The target is a bacterial MarR family winged helix-turn-helix transcriptional regulator, with the sequence: MYKPLLDKIGVTYPQYLALLVLWEHGRVSVKKMGELLYLDSGTLTPMLKRMQEQGLVICERSQEDERVVLVSLTEKGASLRDKA

The starting design is an 85-residue minibinder, with the sequence: MSERRKKMFLRTIRLLRRVLDALRDFIREHGLSDELYREVESLFSALDDIRRAVVNGEGSDEEIEAMLKSLRERIGRLMEKVARQ

In silico complex, binder last:
């Protein structure tokens, strides 16, 4: 793990990749994030749940299709962009 | 490959480049070994090779995806190596 940089923002490498996606693309589906990162749902779902518990992201079901989960940044998650 | 797939690949490439930029800047700022710096430059070169293949429409979608997954993993291993410094 790239500890000094990642310790500065307090996230793991995969979490940093997820933040990069969200900082550039804003609100995205979990499916789209998986496509961009080449990570399957078995890896992404627990990671995003942990990030939500840390207050970095919000995961919510789409009103248009409940099978779609959308991910967006909190103010805390958005503010980390300045440190990275 | 379709224009949609090409745009998706290029987005992933841009994301990985940002990670490499950060890693290179860190190695330089902290005066880490020349070996680590050369490893980062090798990963930039590999990323540029993939970018050119995507732009030129060379390789199947599956081949490009495999190269990007491999590069993502290589970047992760270098990050672990740097963390041991």
């Amino acid at each position: 793990m790239y500890k000094p940089l990642l310790d500065k923002i307090g996230v793991t490498y995969p979490q940093y990749l997820a933040l990069l996606v969200l900082w550039e693309h804003g609100r995205v589906s979990v499916k789209k994030m998986g496509e961009l990162l080449y990570l399957d749902s078995g890896t992404l779902t627990p990671m995003l749940k942990r990030m939500q518990e840390q207050g970095l992201v919000i995961c919510e079901r789409s009103q248009e299709d409940e099978r779609v989960v959308l991910v967006s940044l909190t103010e805390k998650g958005a503010s980390l962009r300045d440190k990275a | 490959m379709s224009e949609r797939r090409k745009k998706m690949f290029l987005r992933t490439i841009r994301l990985l480049r940002r990670v490499l930029d950060a890693l290179r800047d860190f190695i330089r700022e902290h005066g880490l070994s020349d070996e680590l710096y050369r490893e980062v430059e090798s990963l930039f070169s590999a990323l540029d090779d993939i970018r050119r293949a995507v732009v030129n429409g060379e390789g199947s979608d599956e081949e490009i995806e495999a190269m990007l997954k491999s590069l993502r993993e290589r970047i992760g291993r270098l990050m672990e190596k740097v963390a041991r410094q």

The site is largely helical and hydrophobic. Binder helix 1 lies across target Tyr16, Leu20, Val21, Leu36 and Leu37, beside a polar edge that includes Glu24, His25 and Lys32. Binder helix 3 runs from target Tyr38, past Tyr13, to the target's N-terminal segment. All structures and binding effects described here are computed, not measured. Each mutant is made from and compared with the reference, meaning the best design so far.

The first mutant has threonine in place of Arg11, phenylalanine in place of Leu16 and histidine in place of Arg18, all in binder helix 1, and is a predicted gain for binding. The arginines sit near like charges, target Lys32 and Arg81 respectively, and both pairings disappear. Thr11 retains contact with target Leu36, while Phe16 newly reaches target Leu17 and His18 meets target Leu20. Less repulsion and added packing are both plausible causes, though no substitution is tested alone. This mutant becomes the reference.

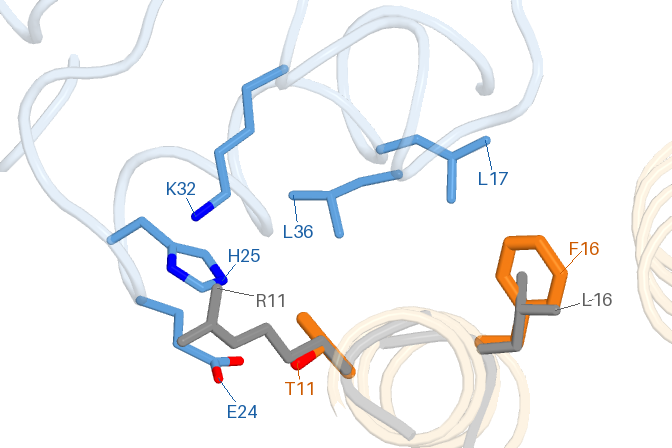
Threonine in place of binder Arg11 and phenylalanine in place of Leu16, with old side chains gray, new ones orange, and target residues including Leu17, Lys32 and Leu36 blue. Dashes in these pictures mark polar contacts in a single prediction; the text follows the consensus of the predictions, so the two can differ.

In this model, phenylalanine in place of Val19 with methionine in place of Glu80 appears to leave the binder far worse at binding the target. Val19, in helix 1, rests against target Tyr16. The larger ring also reaches target Tyr13, which binder Met79 ceases to touch, suggesting crowding. Position 80, in helix 3, makes no consistent contact with either side chain.

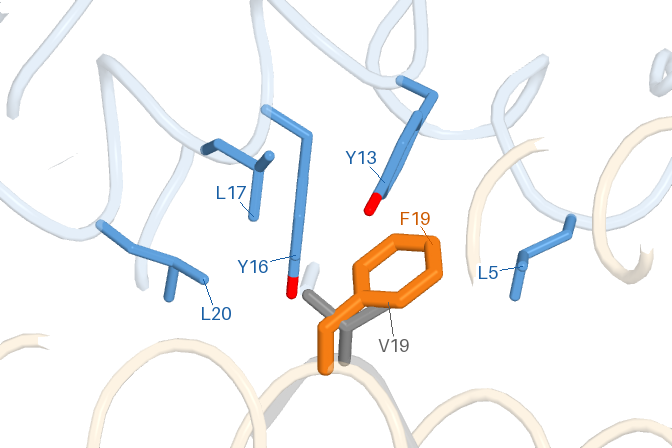
Phenylalanine in place of binder Val19, with target Tyr13, Tyr16 and neighbors.

The mutant with methionine in place of Val19 is expected to bind less avidly than the reference. Methionine likewise extends beyond target Tyr16 to Tyr13, while binder Phe9 loses target Tyr38 and binder Leu23 loses target Leu5. Both larger residues at position 19 thus add a contact as others are lost, as though the space suits a compact side chain. Valine stays.

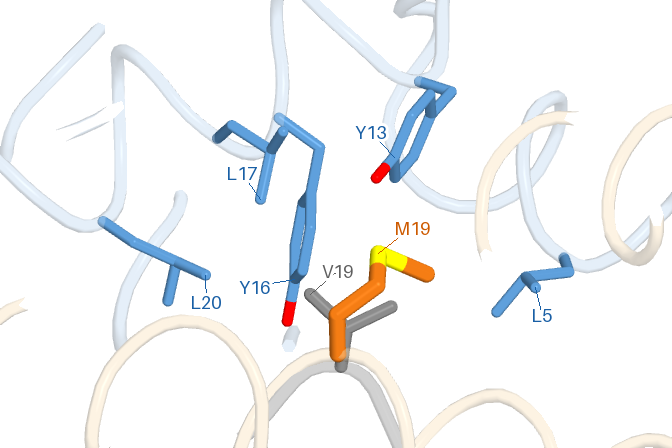
Methionine in place of binder Val19, with target Leu5, Tyr13 and Tyr16.

With glutamine in place of Ala83, the binder is predicted to bind more strongly. Alanine, near the end of helix 3, only grazes the target's first three residues. Glutamine lies against target Pro4, Leu5 and Leu6 and hydrogen bonds to the backbone of both leucines, and binder His30 picks up target Tyr2. Backbone groups at the start of a helix often lack partners, which probably explains why an amide suits this spot. Gln83 is carried forward.

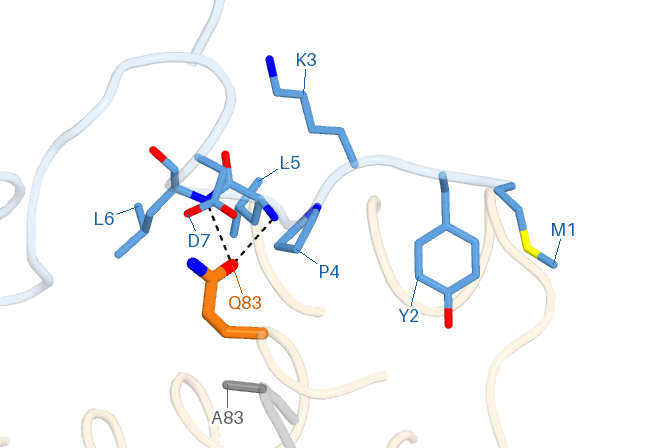
Glutamine in place of binder Ala83, with target Met1 through Asp7.

Glutamate in place of Gln85, at the binder's C terminus, sends predicted binding down relative to the reference. Both residues contact target Tyr2, and the mutant even adds a hydrogen bond to it from the binder backbone. The contacts do not explain the loss, and Gln85 is retained.

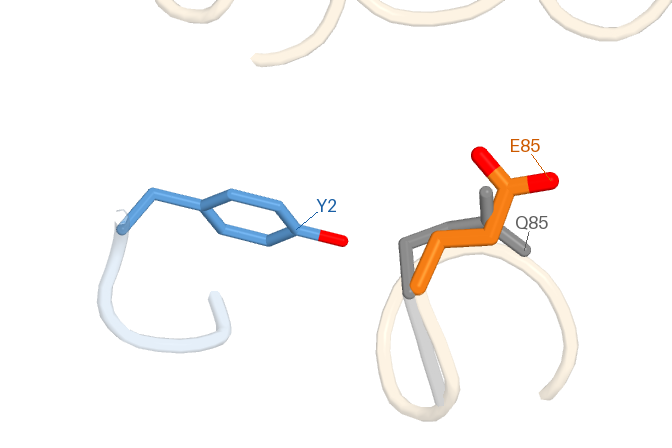
Glutamate in place of binder Gln85, with target Tyr2.

Binding is next computed for isoleucine in place of Leu15 and glutamine in place of Arg72, which together help. In helix 1, Ile15 covers target Leu20 and Val21 as leucine does. In helix 3, Gln72 preserves the contact with target Leu17, the hydrogen bonds to the backbone of target Leu37 and Tyr38, and the bond from its own backbone to target Tyr13, giving up only packing against that tyrosine. A shorter, neutral side chain may make these bonds at lower cost, but the contacts show no clear source of the gain. Both substitutions enter the reference.

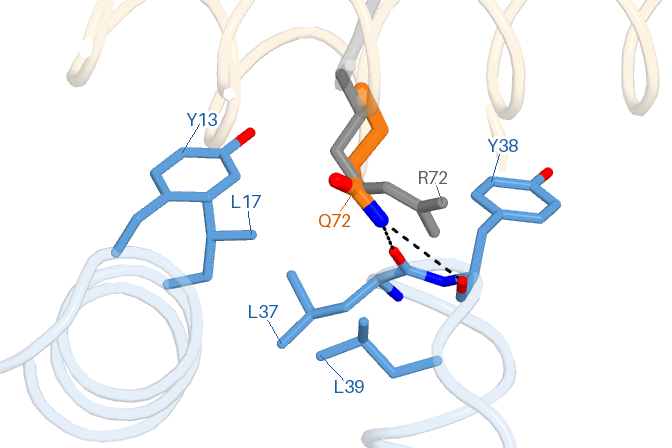
Glutamine in place of binder Arg72, with target Tyr13, Leu17, Leu37 and Tyr38.

Asparagine in place of Thr11 with valine in place of Ala22 is, by prediction, of little consequence for binding. Asn11 turns a packing contact with target His25 into a hydrogen bond, and Val22, further along helix 1, settles against target Leu5. Meanwhile binder Ile15 exchanges target Val21 for Leu37, and binder Phe26 loses target Pro4. The gains and losses may cancel, and the reference is unchanged.

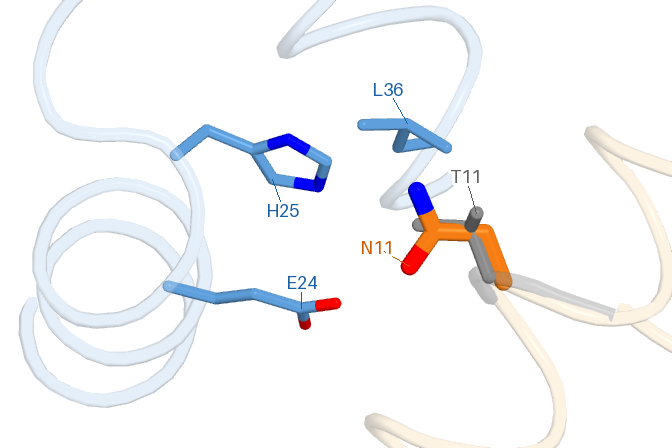
Asparagine in place of binder Thr11, with target Glu24, His25 and Leu36.

As modelled, leucine in place of Ile15, aspartate in place of Leu68 and glutamate in place of Gln72 leave the binder much worse at binding. The mutant cannot be placed reliably on the target, so its contacts are unknown. In the reference, Leu68 lies against target Tyr38 and Gln72 bonds to the adjoining backbone. Since earlier references accommodate Leu15, suspicion falls on the two carboxylates, which would be costly to bury and cannot donate hydrogen bonds as arginine and glutamine can.

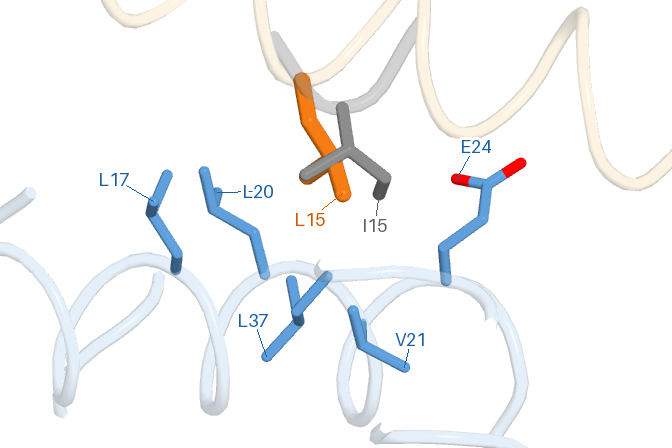
Leucine in place of binder Ile15, with target Leu17, Leu20, Val21 and Leu37.

The mutant with isoleucine in place of Thr12 is expected to bind far less avidly than the reference. Threonine, in helix 1, hydrogen bonds to the backbone of target Leu36 and touches target Tyr38. Isoleucine touches both but has no hydroxyl to make the bond, and binder Gln72 also loses its bonds to target Tyr13 and Tyr38. A small polar side chain here seems to help seat both helices.

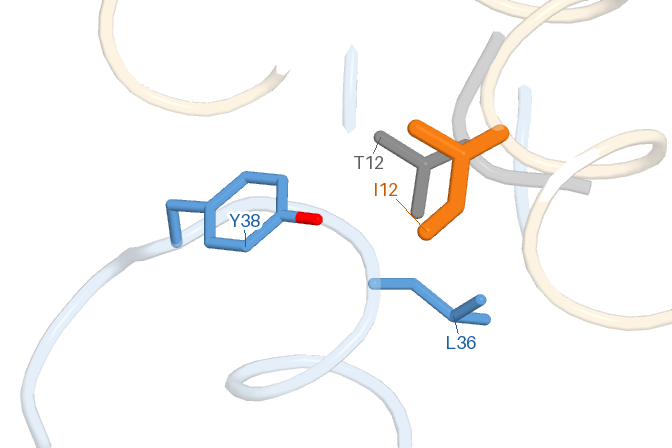
Isoleucine in place of binder Thr12, with target Leu36 and Tyr38.

Given leucine in place of Ile75, methionine in place of Gly76 and glutamate in place of Gln83, the binder is predicted to bind less strongly. Packing against target Tyr13 shifts along helix 3 from position 75 to 76. Glu83 keeps target Pro4 but loses the backbone bonds to Leu5 and Leu6, and binder Gln72 loses its hold on target Tyr13, Leu17 and Tyr38. These losses probably outweigh new packing by binder Met8 and Val19, although no single substitution can be blamed.

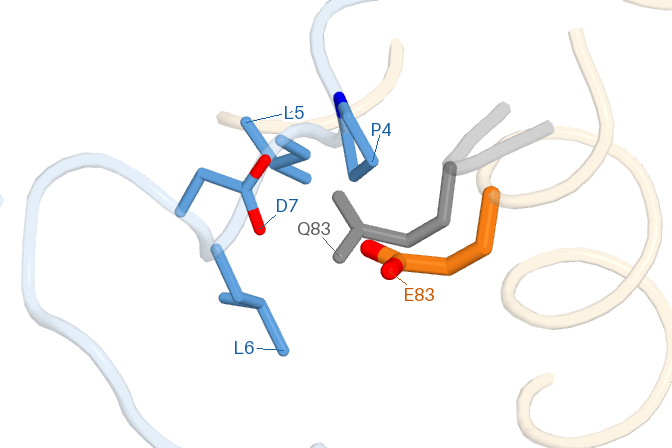
Glutamate in place of binder Gln83, with target Pro4 through Asp7.

Serine in place of Thr12, leucine in place of Ala22 and histidine in place of Phe26 leave predicted binding level with the reference. Ser12 loses target Tyr38 but keeps the bond to the target Leu36 backbone, consistent with the hydroxyl being the important feature. Leu22 makes fuller contact with target Leu5 and Tyr16, while His26 gives up target Pro4 and hydrogen bonds to Tyr2. Binder Ile15 and Phe16 also add contacts, without net benefit, and the mutant is set aside.

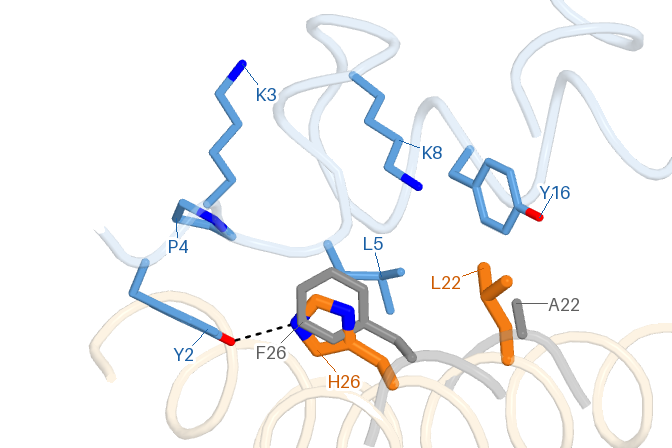
Histidine in place of binder Phe26 and leucine in place of Ala22, with target Tyr2, Pro4, Leu5 and Tyr16.

Phenylalanine in place of Ala22, evaluated alone, hurts computed binding. Where alanine scarcely reaches the target, the ring contacts target Leu5, Leu6 and Tyr16, but binder Gln83 loses its hydrogen bonds to the backbone of those leucines. Valine and leucine are tolerated at position 22 in combination mutants, so the ring may be just bulky enough to disturb the segment that Gln83 holds.

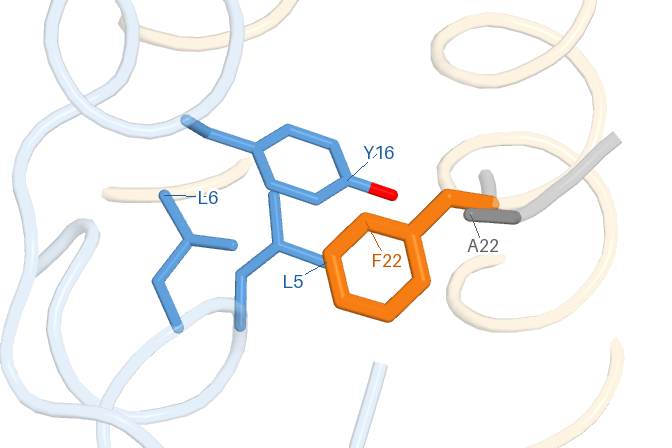
Phenylalanine in place of binder Ala22, with target Leu5, Leu6 and Tyr16.

Tyrosine in place of Phe9 with glutamate in place of Arg14 amounts to essentially no change in predicted binding. Either ring at position 9 only brushes target Tyr38. The charge reversal in helix 1 removes the salt bridge to target Glu24 and leaves Glu14 without a regular partner, while binder Ile15 gains target Leu37. The bridge seems dispensable, as is common for ion pairs exposed to water. Neither substitution is kept.

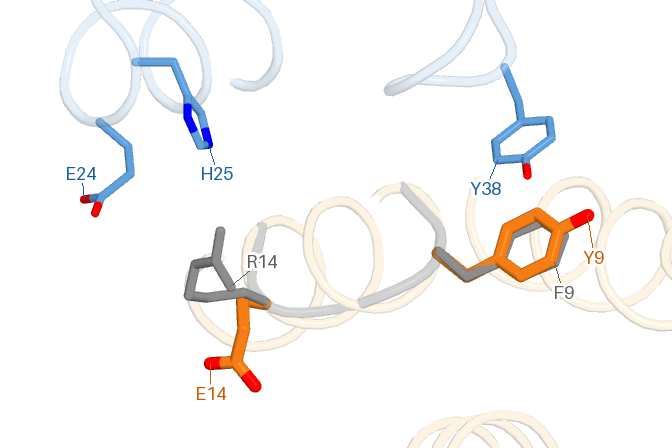
Glutamate in place of binder Arg14 and tyrosine in place of Phe9, with target Glu24, His25 and Tyr38.

In the model, tryptophan in place of Glu65 and isoleucine in place of Lys69 appear to make the binder far worse at binding. Both helix 3 positions contact target Tyr38 before and after. However, binder Gln72 no longer touches target Leu17 or bonds to target Tyr13 and Tyr38. Bulky or branched hydrophobic residues may fit around Tyr38 less well than the flexible originals, shifting the neighboring hydrogen bonds out of reach.

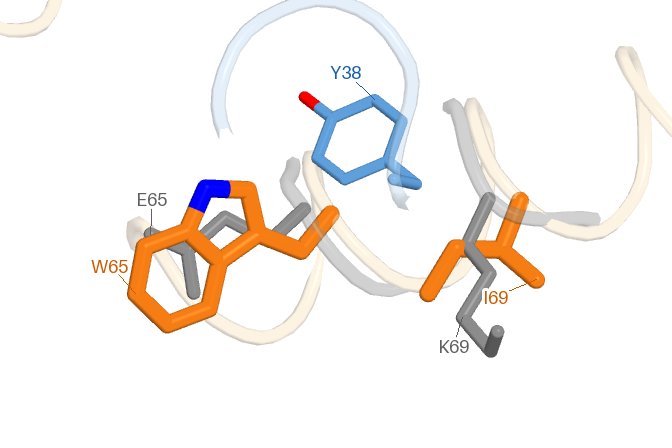
Tryptophan in place of binder Glu65 and isoleucine in place of Lys69, with target Tyr38.

The mutant with serine in place of Ile75 and threonine in place of Gln83 is expected to bind much less avidly than the reference. Ser75 all but loses target Tyr13. Thr83 retains only target Pro4, apparently too short to bond to the backbone of Leu5 and Leu6, and binder Leu32 parts from target Tyr2. Helix 3 therefore loses contact at two points, whose contributions this mutant cannot separate.

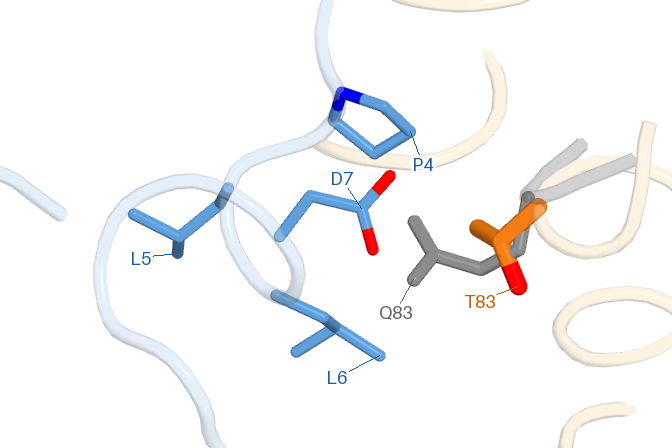
Threonine in place of binder Gln83, with target Pro4, Leu5 and Leu6.

With asparagine in place of Ile75, the binder is predicted to bind about as strongly as before. Asparagine, like serine, hardly reaches target Tyr13, so the packing supplied by isoleucine appears to matter little. This points toward position 83 as the main cause of the preceding loss, although serine itself is not tested alone. The reference keeps Ile75.

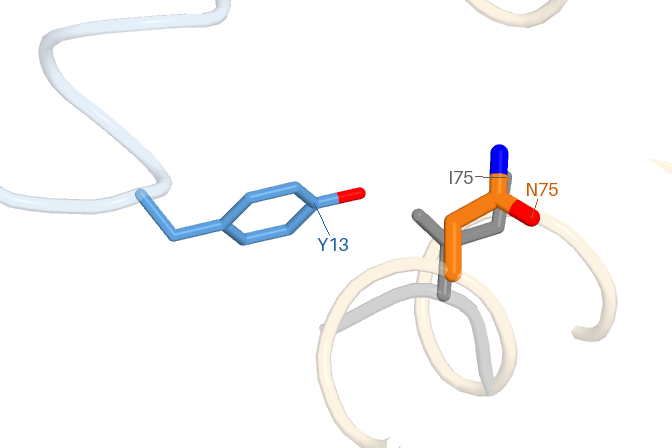
Asparagine in place of binder Ile75, with target Tyr13.

Methionine in place of binder Arg14 leaves computed binding about level with the reference. It still lies against target Glu24 but cannot form a salt bridge. This single substitution supports the inference that the charge pair contributes little, and it is not adopted.

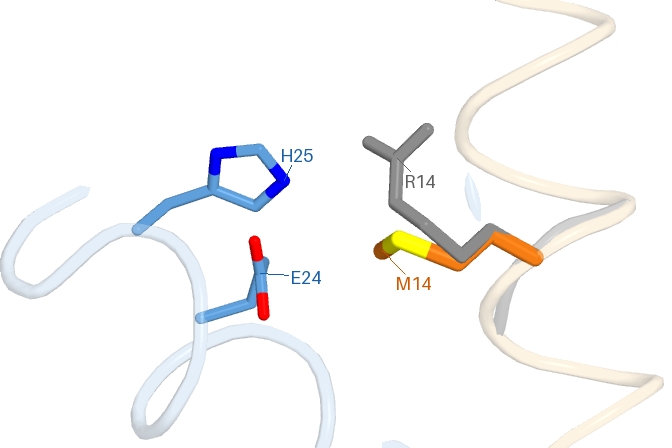
Methionine in place of binder Arg14, with target Glu24 and His25.

Binding is also modelled for methionine in place of Phe26, which neither helps nor hurts appreciably. The ring, late in helix 1, spans target Tyr2, Pro4 and Leu5, whereas methionine touches only Leu5. Target Tyr2 loses binder Leu32 but gains a hydrogen bond from the backbone of binder Val82. An aromatic residue seems unnecessary here, though Phe26 remains in the reference.

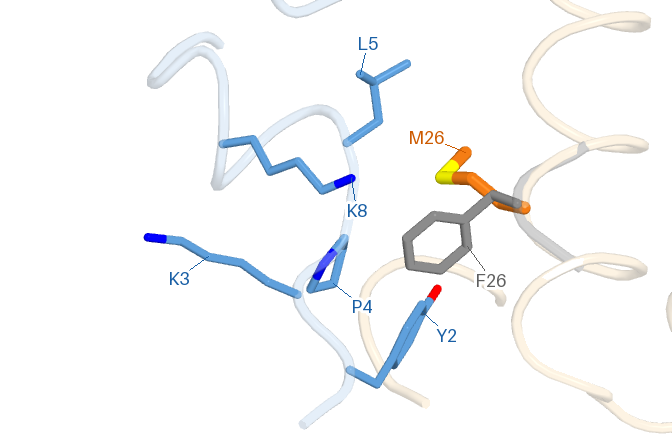
Methionine in place of binder Phe26, with target Tyr2, Pro4 and Leu5.

Valine in place of Ile15 with glutamine in place of Phe26 is predicted to be roughly neutral for binding. The shorter Val15 keeps target Leu20 but loses Val21. Gln26 gives up target Tyr2 and Pro4, while still touching Leu5 and adding a hydrogen bond to its backbone. Target Tyr2 again trades binder Leu32 for Val82, and binder Met8 gains target Leu36. The new contacts may offset the lost ones, and the reference stands.

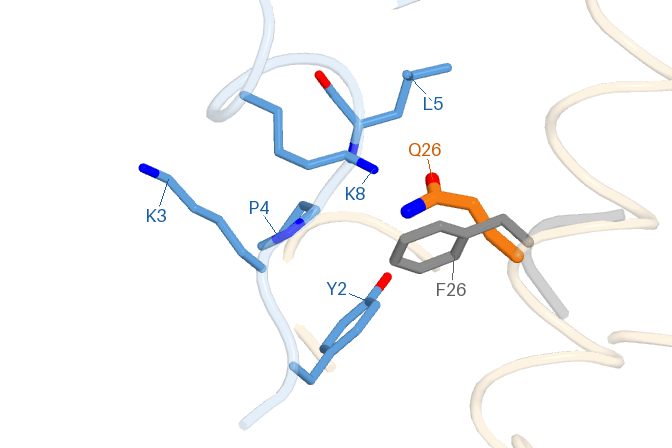
Glutamine in place of binder Phe26, with target Tyr2, Pro4 and Leu5.

The best design overall is the sixth mutant, which differs from the start by Thr11, Ile15, Phe16, His18, Gln72 and Gln83. It is predicted to bind far better than the starting design, and its interface is modelled with confidence. Its sequence is: MSERRKKMFLTTIRIFRHVLDALRDFIREHGLSDELYREVESLFSALDDIRRAVVNGEGSDEEIEAMLKSLQERIGRLMEKVQRQ

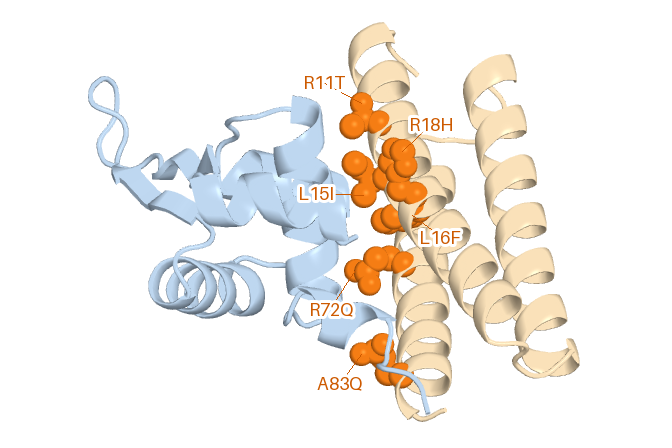
The whole final complex, with the target pale blue, the binder pale orange and side chains that differ from the start as orange spheres.

Against this target, the predictions favor a hydrophobic interface secured by hydrogen bonds to the target backbone. Binder position 12 calls for a small hydroxyl-bearing residue to meet target Leu36. Position 72 suits a hydrogen bond donor for target Leu37 and Tyr38, glutamine in the best design. Position 83 favors glutamine, with the reach and neutral amide to engage target Leu5 and Leu6. Around these, the favored binder has an aliphatic residue at 15 against target Leu20, a compact valine at 19 against target Tyr16, and Leu68 with flexible Glu65 and Lys69 around target Tyr38. Uncharged residues at 11 and 18 with phenylalanine at 16 are favored as a group, while positions 14, 26 and 75 tolerate some variety.

The predictions argue against larger residues at 19, an aromatic ring at 22, isoleucine at 12 and glutamate at 85. On the less direct evidence of combined substitutions, they also disfavor acidic residues at 68, 72 and 83, a short side chain at 83, and bulky hydrophobic residues at 65 and 69. Added packing is repeatedly a poor trade in these models when it costs the hydrogen bonds made by binder Thr12, Gln72 or Gln83.